The target is a mono/diheme cytochrome c family protein from Alphaproteobacteria, possibly a single domain of it.

Target sequence: MAAIPVLLTSTSAFAASDGATLYQQNCASCHGSNLEGQPNWKQRKPDGKLPAPPHDVSGHTWHHSDQQNFEITKLGIEALVSGYKSDMIGFGDKLSDDEIWAILDYIKSTWPEEIRARRKANGLERPEG

The starting design is a 63-residue minibinder: QTLFYLLAALAAELDEERREIRYFFRGGRVARVPATPETLESMDAPPDEMSEEVRRAVAEAQR

Folding the sequences together gives this model.
């Protein structure tokens, strides 16, 4: 009659891989839990920086190619545009490439089919597969 | 595989004092266009709805 200690492994690993979960954990504080962005996102704050824009169709995320969105997320805008100051920091030290793609795929999954079709017609979507 | 991110700016801002829109590109290049009703609409527009003036300025800045 020996009790075998059972190590209950947390299921957090599979939850952390989900794009929606990763978005809420890393992006929603600035871009909104419903992808709505910050109030007055088109107007510079007193420090000269823009607030976080929406990731829904009212913003401009869907205007960028998948590759641009990936590079902005991984590297941050300041690394891509020398001398430009932004609160959008790079996540490459915290998130893997696959995790960043999972977040972007989640964001894209919220967009209407018409928007996805326009992006494909304009070559903005990365190849699937 | 694709370099479509070269067709659009990474950031844009309105300079109200100079009445210009400045588009910022990888490597620090900047395109400037006059701020008019048409170009202001392009600032928020997808690439396929940008005015010809904005598209030309973007293309020149990417050279």
């Amino acid at each position: 009659m020996a009790a075998i200690p059972v190590l209950l492994t947390s299921t957090s690993a599979f939850a952390a891989s989900d794009g929606a979960t990763l978005y809420q954990q890393n992006c929603a504080s600035c871009h909104g839990s419903n992808l709505e962005g910050q109030p007055n996102w088109k107007q510079r704050k007193p420090d000269g920086k823009l607030p976080a824009p929406p990731h829904d169709v009212s913003g401009h995320t869907w205007h960028h190619s998948d590759q641009q969105n990936f590079e902005i997320t991984k590297l941050g805008i300041e690394a891509l545009v020398s001398g430009y100051k932004s609160d959008m920091i790079g996540f490459g030290d915290k998130l893997s490439d696959d995790e960043i793609w999972a977040i972007l795929d989640y964001i894209k999954s919220t967009w209407p089919e018409e928007i996805r079709a326009r992006r494909k017609a304009n070559g903005l979507e990365r190849p699937e597969g | 595989q694709t370099l479509f991110y070269l067709l659009a700016a990474l950031a844009a801002e309105l300079d109200e004092e100079r009445r210009e829109i400045r588009y910022f590109f990888r490597g620090g290049r900047v395109a400037r266009v006059p701020a008019t009703p048409e170009t202001l609409e392009s600032m928020d527009a997808p690439p396929d709805e940008m005015s010809e003036e904005v598209r030309r300025a973007v293309a020149e800045a990417q050279r």

The site on the target combines helical residues, including H60, W62, H63, Q68, L80, R118 and N122, with loop residues such as K42, R44, H64, V81 and Y84. At the start, binder L10 and F24 cover a hydrophobic patch around target V81, and binder P46 rests against target W62 and H63. Acidic binder side chains pair with target K42, R44 and R118. All structures and binding outcomes described here are predicted by computation, not measured.

## Round 1: Q1V

Binder Q1, at the chain's tip, has no stable contact with the target. Per the model, binding after Q1V moves neither up nor down relative to the starting design, which remains the running best. Valine also finds no partner, which probably explains the tolerance.

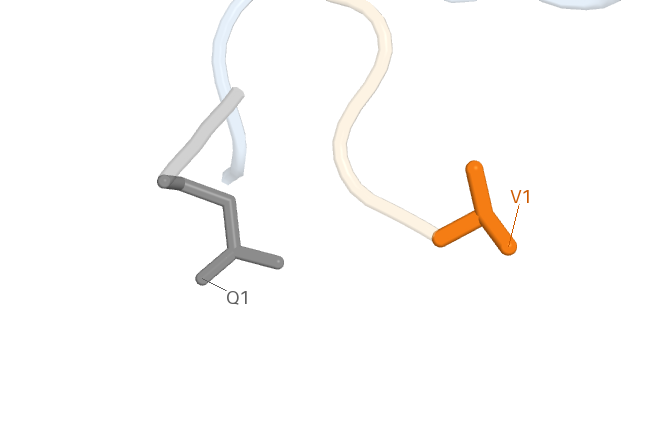
Q1V, with the old binder overlaid on the new pose and no target residue near enough to draw; close-ups show old side chains in gray, new ones in orange and target residues in blue. Dashes in these pictures mark polar contacts in a single prediction; the text counts only contacts that most of the models share.

## Round 2: P46V

Binder P46 lies in a loop against target W62 and H63. The P46V variant may well bind as tightly as the running best, according to the prediction, and is not kept. Valine retains both ring contacts, and its backbone hydrogen-bonds to target R118. The pose shifts, adding contacts with target K42, Q43 and L50 but losing others, including binder E49's salt bridge to target R118. Gains and losses may cancel.

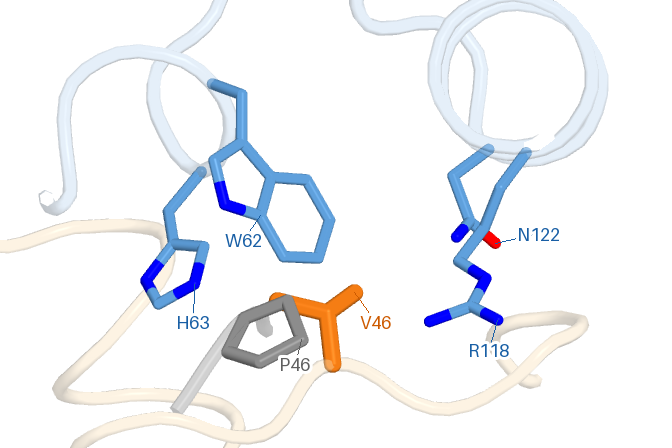
P46V with target W62, H63, R118 and N122.

## Round 3: F25S

Binder F25, on strand 2, only grazes target L80 and V81. In summary, F25S is a predicted neutral change and is not adopted. The variant cannot be placed reliably on the target, so the result is uncertain and has no structural explanation.

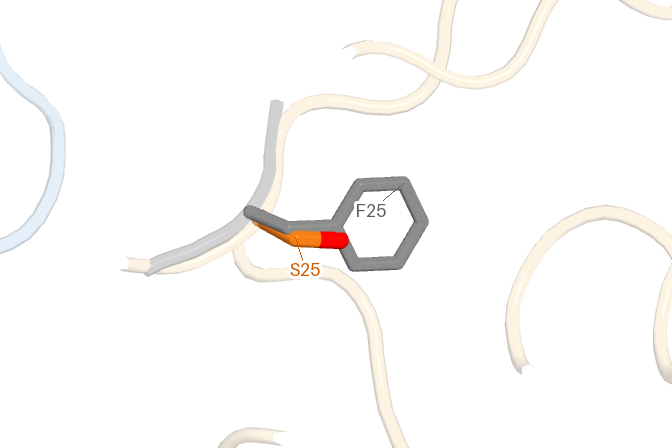
F25S, with no target residue near enough to draw.

## Round 4: A9P/A11G

Binder loop residue A9 brushes target H64 and Q68, while A11 on strand 1 sits against target Y84. The double variant is modelled to engage the target about as strongly as the running best, which stays in place. P9 skims target H64, and G11 hardly reaches target Y84. Binder Y5 gains packing with target H63, N122 and L124, possibly offsetting lost contacts with target Q68 and I72.

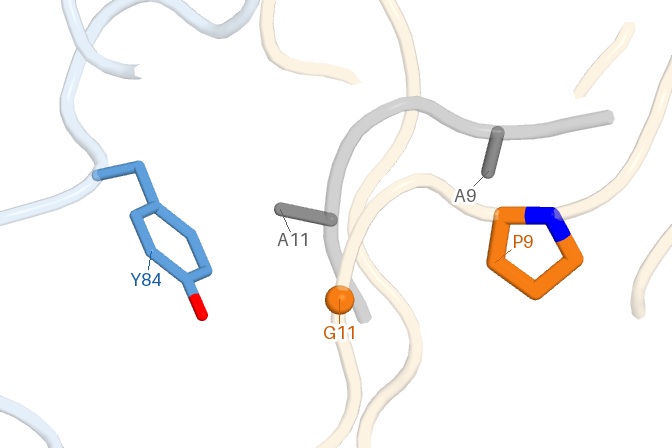
A9P/A11G with target Y84.

## Round 5: F25L

Leucine replaces binder F25 at the fringe of target L80 and V81. The binder carrying F25L roughly matches the running best in predicted binding and is not kept. Leucine makes the same marginal contacts, suggesting that the aromatic ring contributes little. A shift in pose separates binder R22 from the like-charged target R44, without evident benefit.

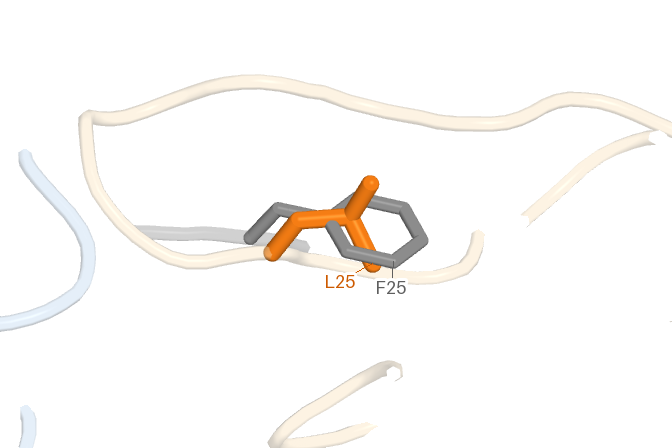
F25L, with no target residue within drawing range.

## Round 6: Y5Q/E41R

Binder Y5, in helix 1, meets target Q68 through packing and a backbone hydrogen bond, while E41 in helix 2 has no lasting contact. Per the model, binding after Y5Q/E41R moves upward, and this variant becomes the running best.

Q5 hydrogen-bonds to the backbone of target G123, a role that suits a flexible amide beside a loop. R41 has no regular partner. Elsewhere, binder E13 gains packing with target L50, and binder D15 a salt bridge to target R44. The contacts point toward Q5, but the two swaps cannot be credited separately.

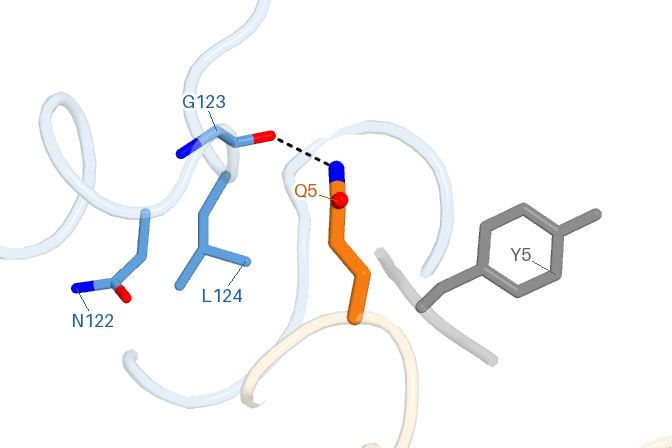
Y5Q with target N122, G123 and L124, the old binder overlaid on the new pose.

## Round 7: A12V

Binder A12, on strand 1, makes only glancing contact with target L50. Taken alone, A12V is predicted to bind more tightly than the running best, and it is carried forward. V12 now rests against target H60. The branched side chain probably helps by reaching a ring that alanine cannot, and valine also suits a strand backbone.

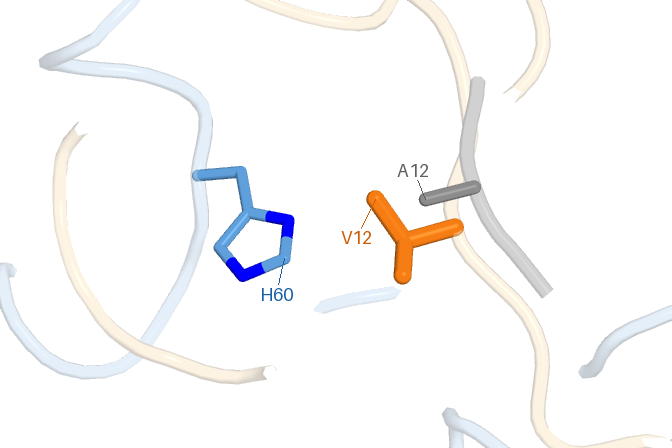
A12V with target H60.

## Round 8: G28L/A45L

Binder G28, on strand 3, lies just within reach of target V81 and S82, and binder loop residue A45 grazes target H63. The prediction for G28L/A45L is a large setback, and the pair is discarded. No reliable pose emerges. Either leucine might crowd the interface edge, or the fold might need glycine's flexibility, but the cause is unresolved.

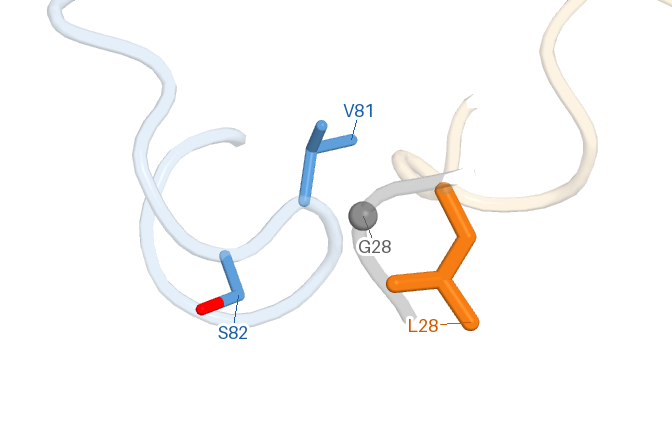
G28L with target V81 and S82, the variant overlaid on the earlier design's pose.

## Round 9: L10F/M43Q

Binder L10, on strand 1, nestles among target I72, L80 and V81. Binder M43, in helix 2, lies against target K42 and makes a backbone hydrogen bond to target H60. The L10F/M43Q variant is expected to engage the target less strongly than the running best and is dropped.

Those contacts survive, F10 also reaches target H64, and the new glutamine hydrogen-bonds to target K42. However, binder T2 loses its hold on target N122, so the local gains may come at the expense of the overall fit.

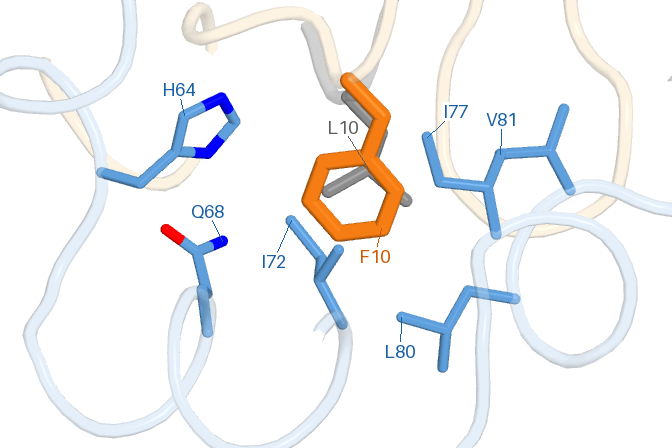
L10F with target H64, Q68, I72, I77, L80 and V81.

## Round 10: F4T

In the running best, binder F4 of helix 1 sits among target W62, H63, N122 and L124. The binder carrying F4T underperforms that design in computed binding and is set aside. Threonine makes no stable contact, and binder T2 and A9 lose their hydrogen bonds to the target, although binder L3 and L7 pick up contacts. A small polar side chain apparently cannot replace a phenyl ring against this partly aromatic surface.

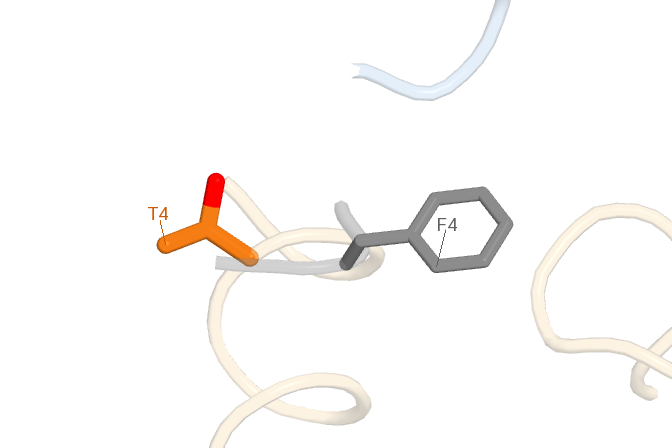
F4T, the old binder overlaid on the new pose, with no target residue near enough to draw.

## Round 11: A45I

Binder A45 sits in a loop, in faint contact with target H63. Modelled binding after A45I moves downward relative to the running best, so alanine stays. Isoleucine gets no firmer hold on that histidine, while neighboring binder P46 trades its packing with target H63 for target R118. Bulk here may disturb the loop, which would also fit the G28L/A45L result.

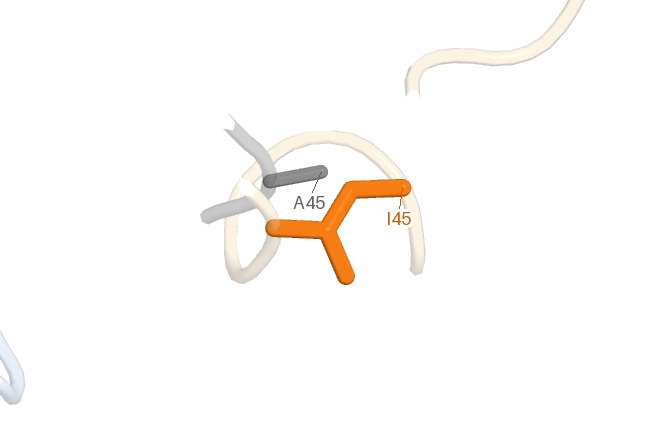
A45I, with no target residue within drawing range.

## Round 12: A11G/M50Y

Binder A11 rests against target Y84, and binder loop residue M50 has no persistent contact. The A11G/M50Y variant is predicted to bind far more tightly than the running best and takes its place.

G11 only skims target Y84, and Y50 finds no steady partner. New packing appears elsewhere, between binder Q5, E16 and R26 and target L124, Q43 and L80, respectively. Removing a methyl group might let the binder settle differently, but A11G is neutral alongside A9P. Neither swap can take sole credit, and their own contacts do not explain so large a gain.

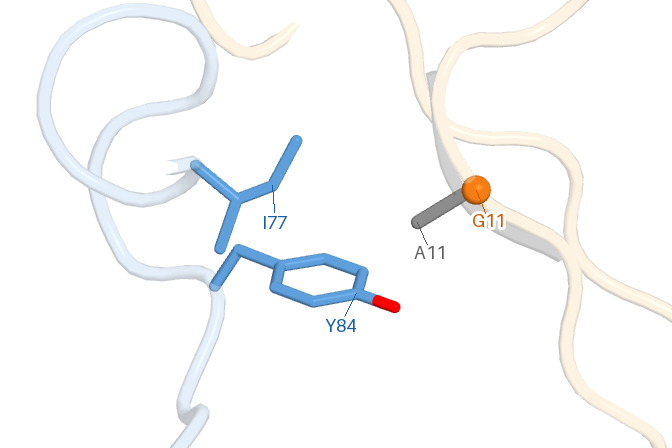
A11G with target I77 and Y84.

## Round 13: A9H/Q62L

Binder A9 now makes a backbone hydrogen bond to target H64, while binder Q62 in helix 3 has no stable contact. In summary, A9H/Q62L is computed to be neutral, and the running best is unchanged. H9 keeps the bond and adds packing with target H60. Binder M43 loses its backbone hydrogen bond to that same histidine, so one interaction may simply replace another.

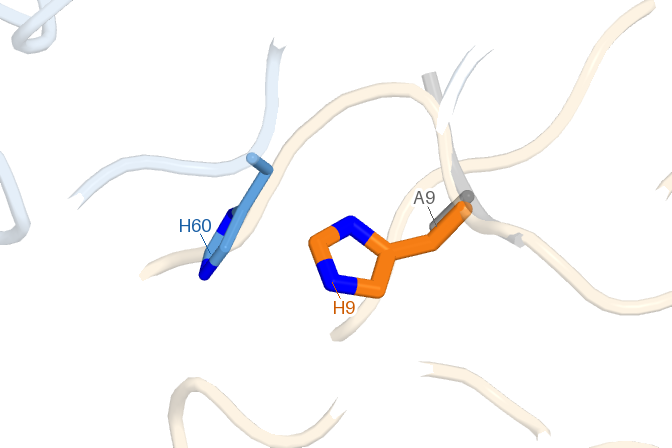
A9H with target H60.

## Round 14: A9H/S51P

Binder A9, bonded through its backbone to target H64, changes together with S51, a loop residue without a regular partner. This variant is predicted to engage the target less strongly than the running best and is not retained. H9 again keeps the bond and meets target H60, while binder A8 loses contact with target H63. That loss or a stiffer loop could contribute.

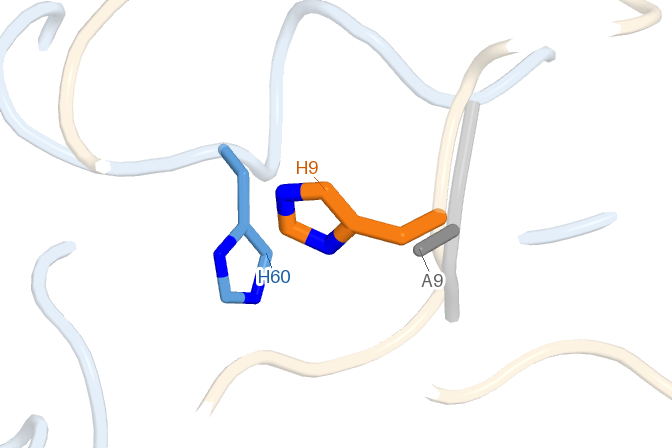
The A9H swap beside target H60.

## Round 15: A9H/R19G

The same swap at binder A9, next to target H64, is paired with glycine at R19, a strand 2 position with no steady contact. The binder carrying A9H/R19G falls short of the running best in modelled binding and is dropped. H9 behaves as before, but binder A8 and E16 lose packing with target H63 and Q43, respectively. Glycine may loosen the strand, although its effect is not isolated.

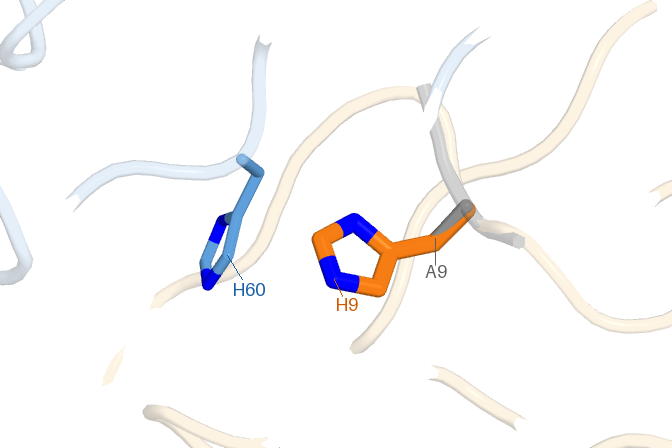
Binder swap A9H and target H60.

## Round 16: S51P/A59R

Neither binder S51, in a loop, nor A59, in helix 3, consistently touches the target. Per the model, binding after S51P/A59R stays about level with the running best, which is retained. The new residues also lack partners, and binder Q5 and P46 lose some packing without apparent cost. Proline at position 51 is thus tolerated in at least one pairing.

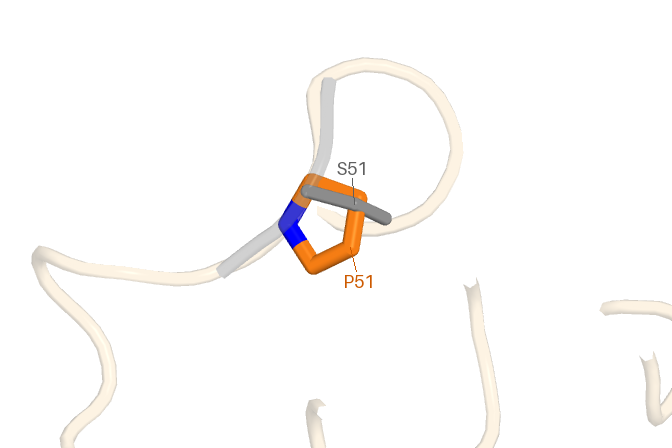
S51P, with no target residue near enough to draw.

## Round 17: A9H/G27L

Binder A9 hydrogen-bonds through its backbone to target H64, and binder loop residue G27 brushes target L80. The A9H/G27L variant is expected to bind less tightly than the running best and is not kept. H9 keeps the bond and adds target H60, while L27 still only grazes target L80. Binder A8 and L10 lose packing with target H63 and L80, respectively. All three unfavorable A9H pairs lose that A8 contact and the neutral pair does not, which suggests that it matters.

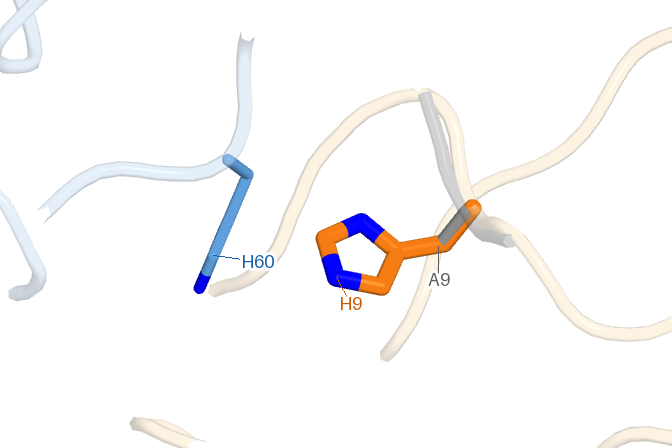
A9H shown with target H60.

## Round 18: Q5W

Binder Q5 hydrogen-bonds to the backbone of target G123 and lies against target L124. The prediction for Q5W is a large setback, so glutamine stays. Tryptophan gives up the hydrogen bond and covers target W62, H63, N122 and L124, the surface used by binder F4. F4 in turn loses target W62 and H63, and binder T2 loses its hydrogen bond to target N122. The large ring appears to compete with an existing anchor.

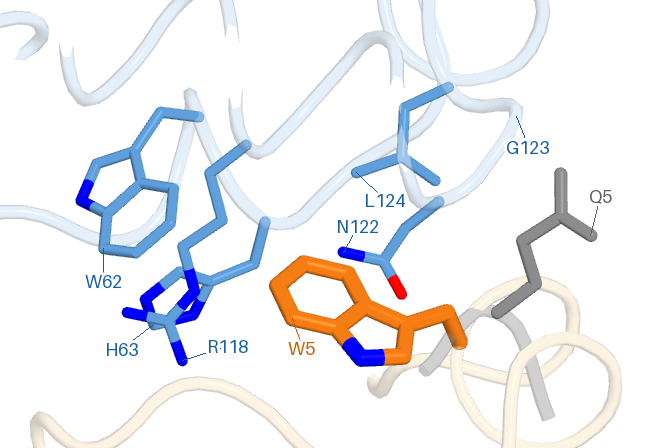
Q5W with target W62, H63, R118, N122, G123 and L124.

## Round 19: L10S/F24P

Binder L10 contacts target Q68, L80 and V81, while F24 on strand 2 covers target V81 and Y84. The L10S/F24P variant is modelled to engage the target far less strongly than the running best and is discarded. S10 only skims target H64, I77 and Y84, P24 has no stable contact, and binder T2 and F4 also lose interactions. Uncovering the hydrophobic patch is a likely cause, and proline may also disrupt the strand, but the swaps are not tested separately.

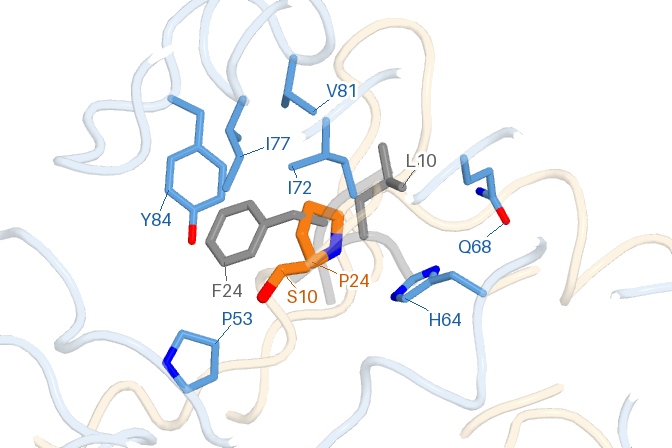
L10S/F24P with target P53, H64, Q68, I72, I77, V81 and Y84.

## Final design and target preferences

The overall best design comes from round 12. It carries Y5Q/A11G/A12V/E41R/M50Y and is predicted to bind far better than the start, with a confidently modelled interface.

Final sequence: QTLFQLLAALGVELDEERREIRYFFRGGRVARVPATPETLRSMDAPPDEYSEEVRRAVAEAQR

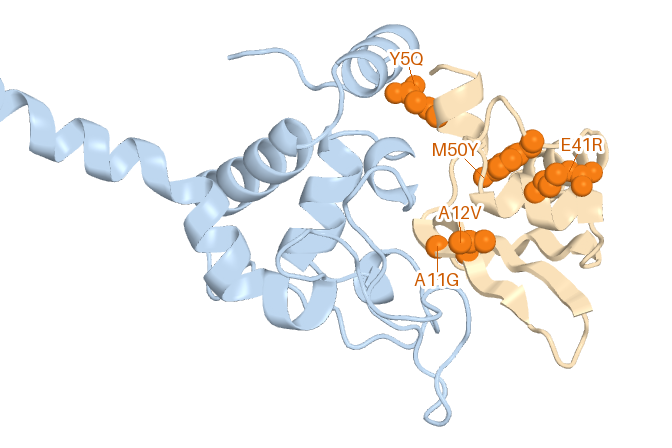
The whole final complex, with the target in pale blue, the binder in pale orange and side chains that differ from the start as orange spheres.

The predictions favor well-fitted hydrophobic side chains in three places: an aromatic ring at binder position 4 against target W62 and H63, valine at 12 against target H60, and leucine at 10 with phenylalanine at 24 over target L80, V81 and Y84. At binder position 5 they favor glutamine, which can hydrogen-bond to the target backbone without displacing F4. Binder G11 and Y50 are supported only as a pair, and R41 only alongside Q5.

Complementary charges surround these anchors, though no swap tests them directly. Binder E13 pairs with target R44, binder D44 with target K42, binder D48 and E49 with target R118, and binder R26 with target E71.

The predictions disfavor shrinking the binder's hydrophobic anchors, placing tryptophan at position 5 and adding bulk at 45. On the weaker evidence of paired swaps, they also disfavor proline at 24 and changes that pull binder A8 away from target H63. An added contact is unlikely to help when it displaces one that already fits.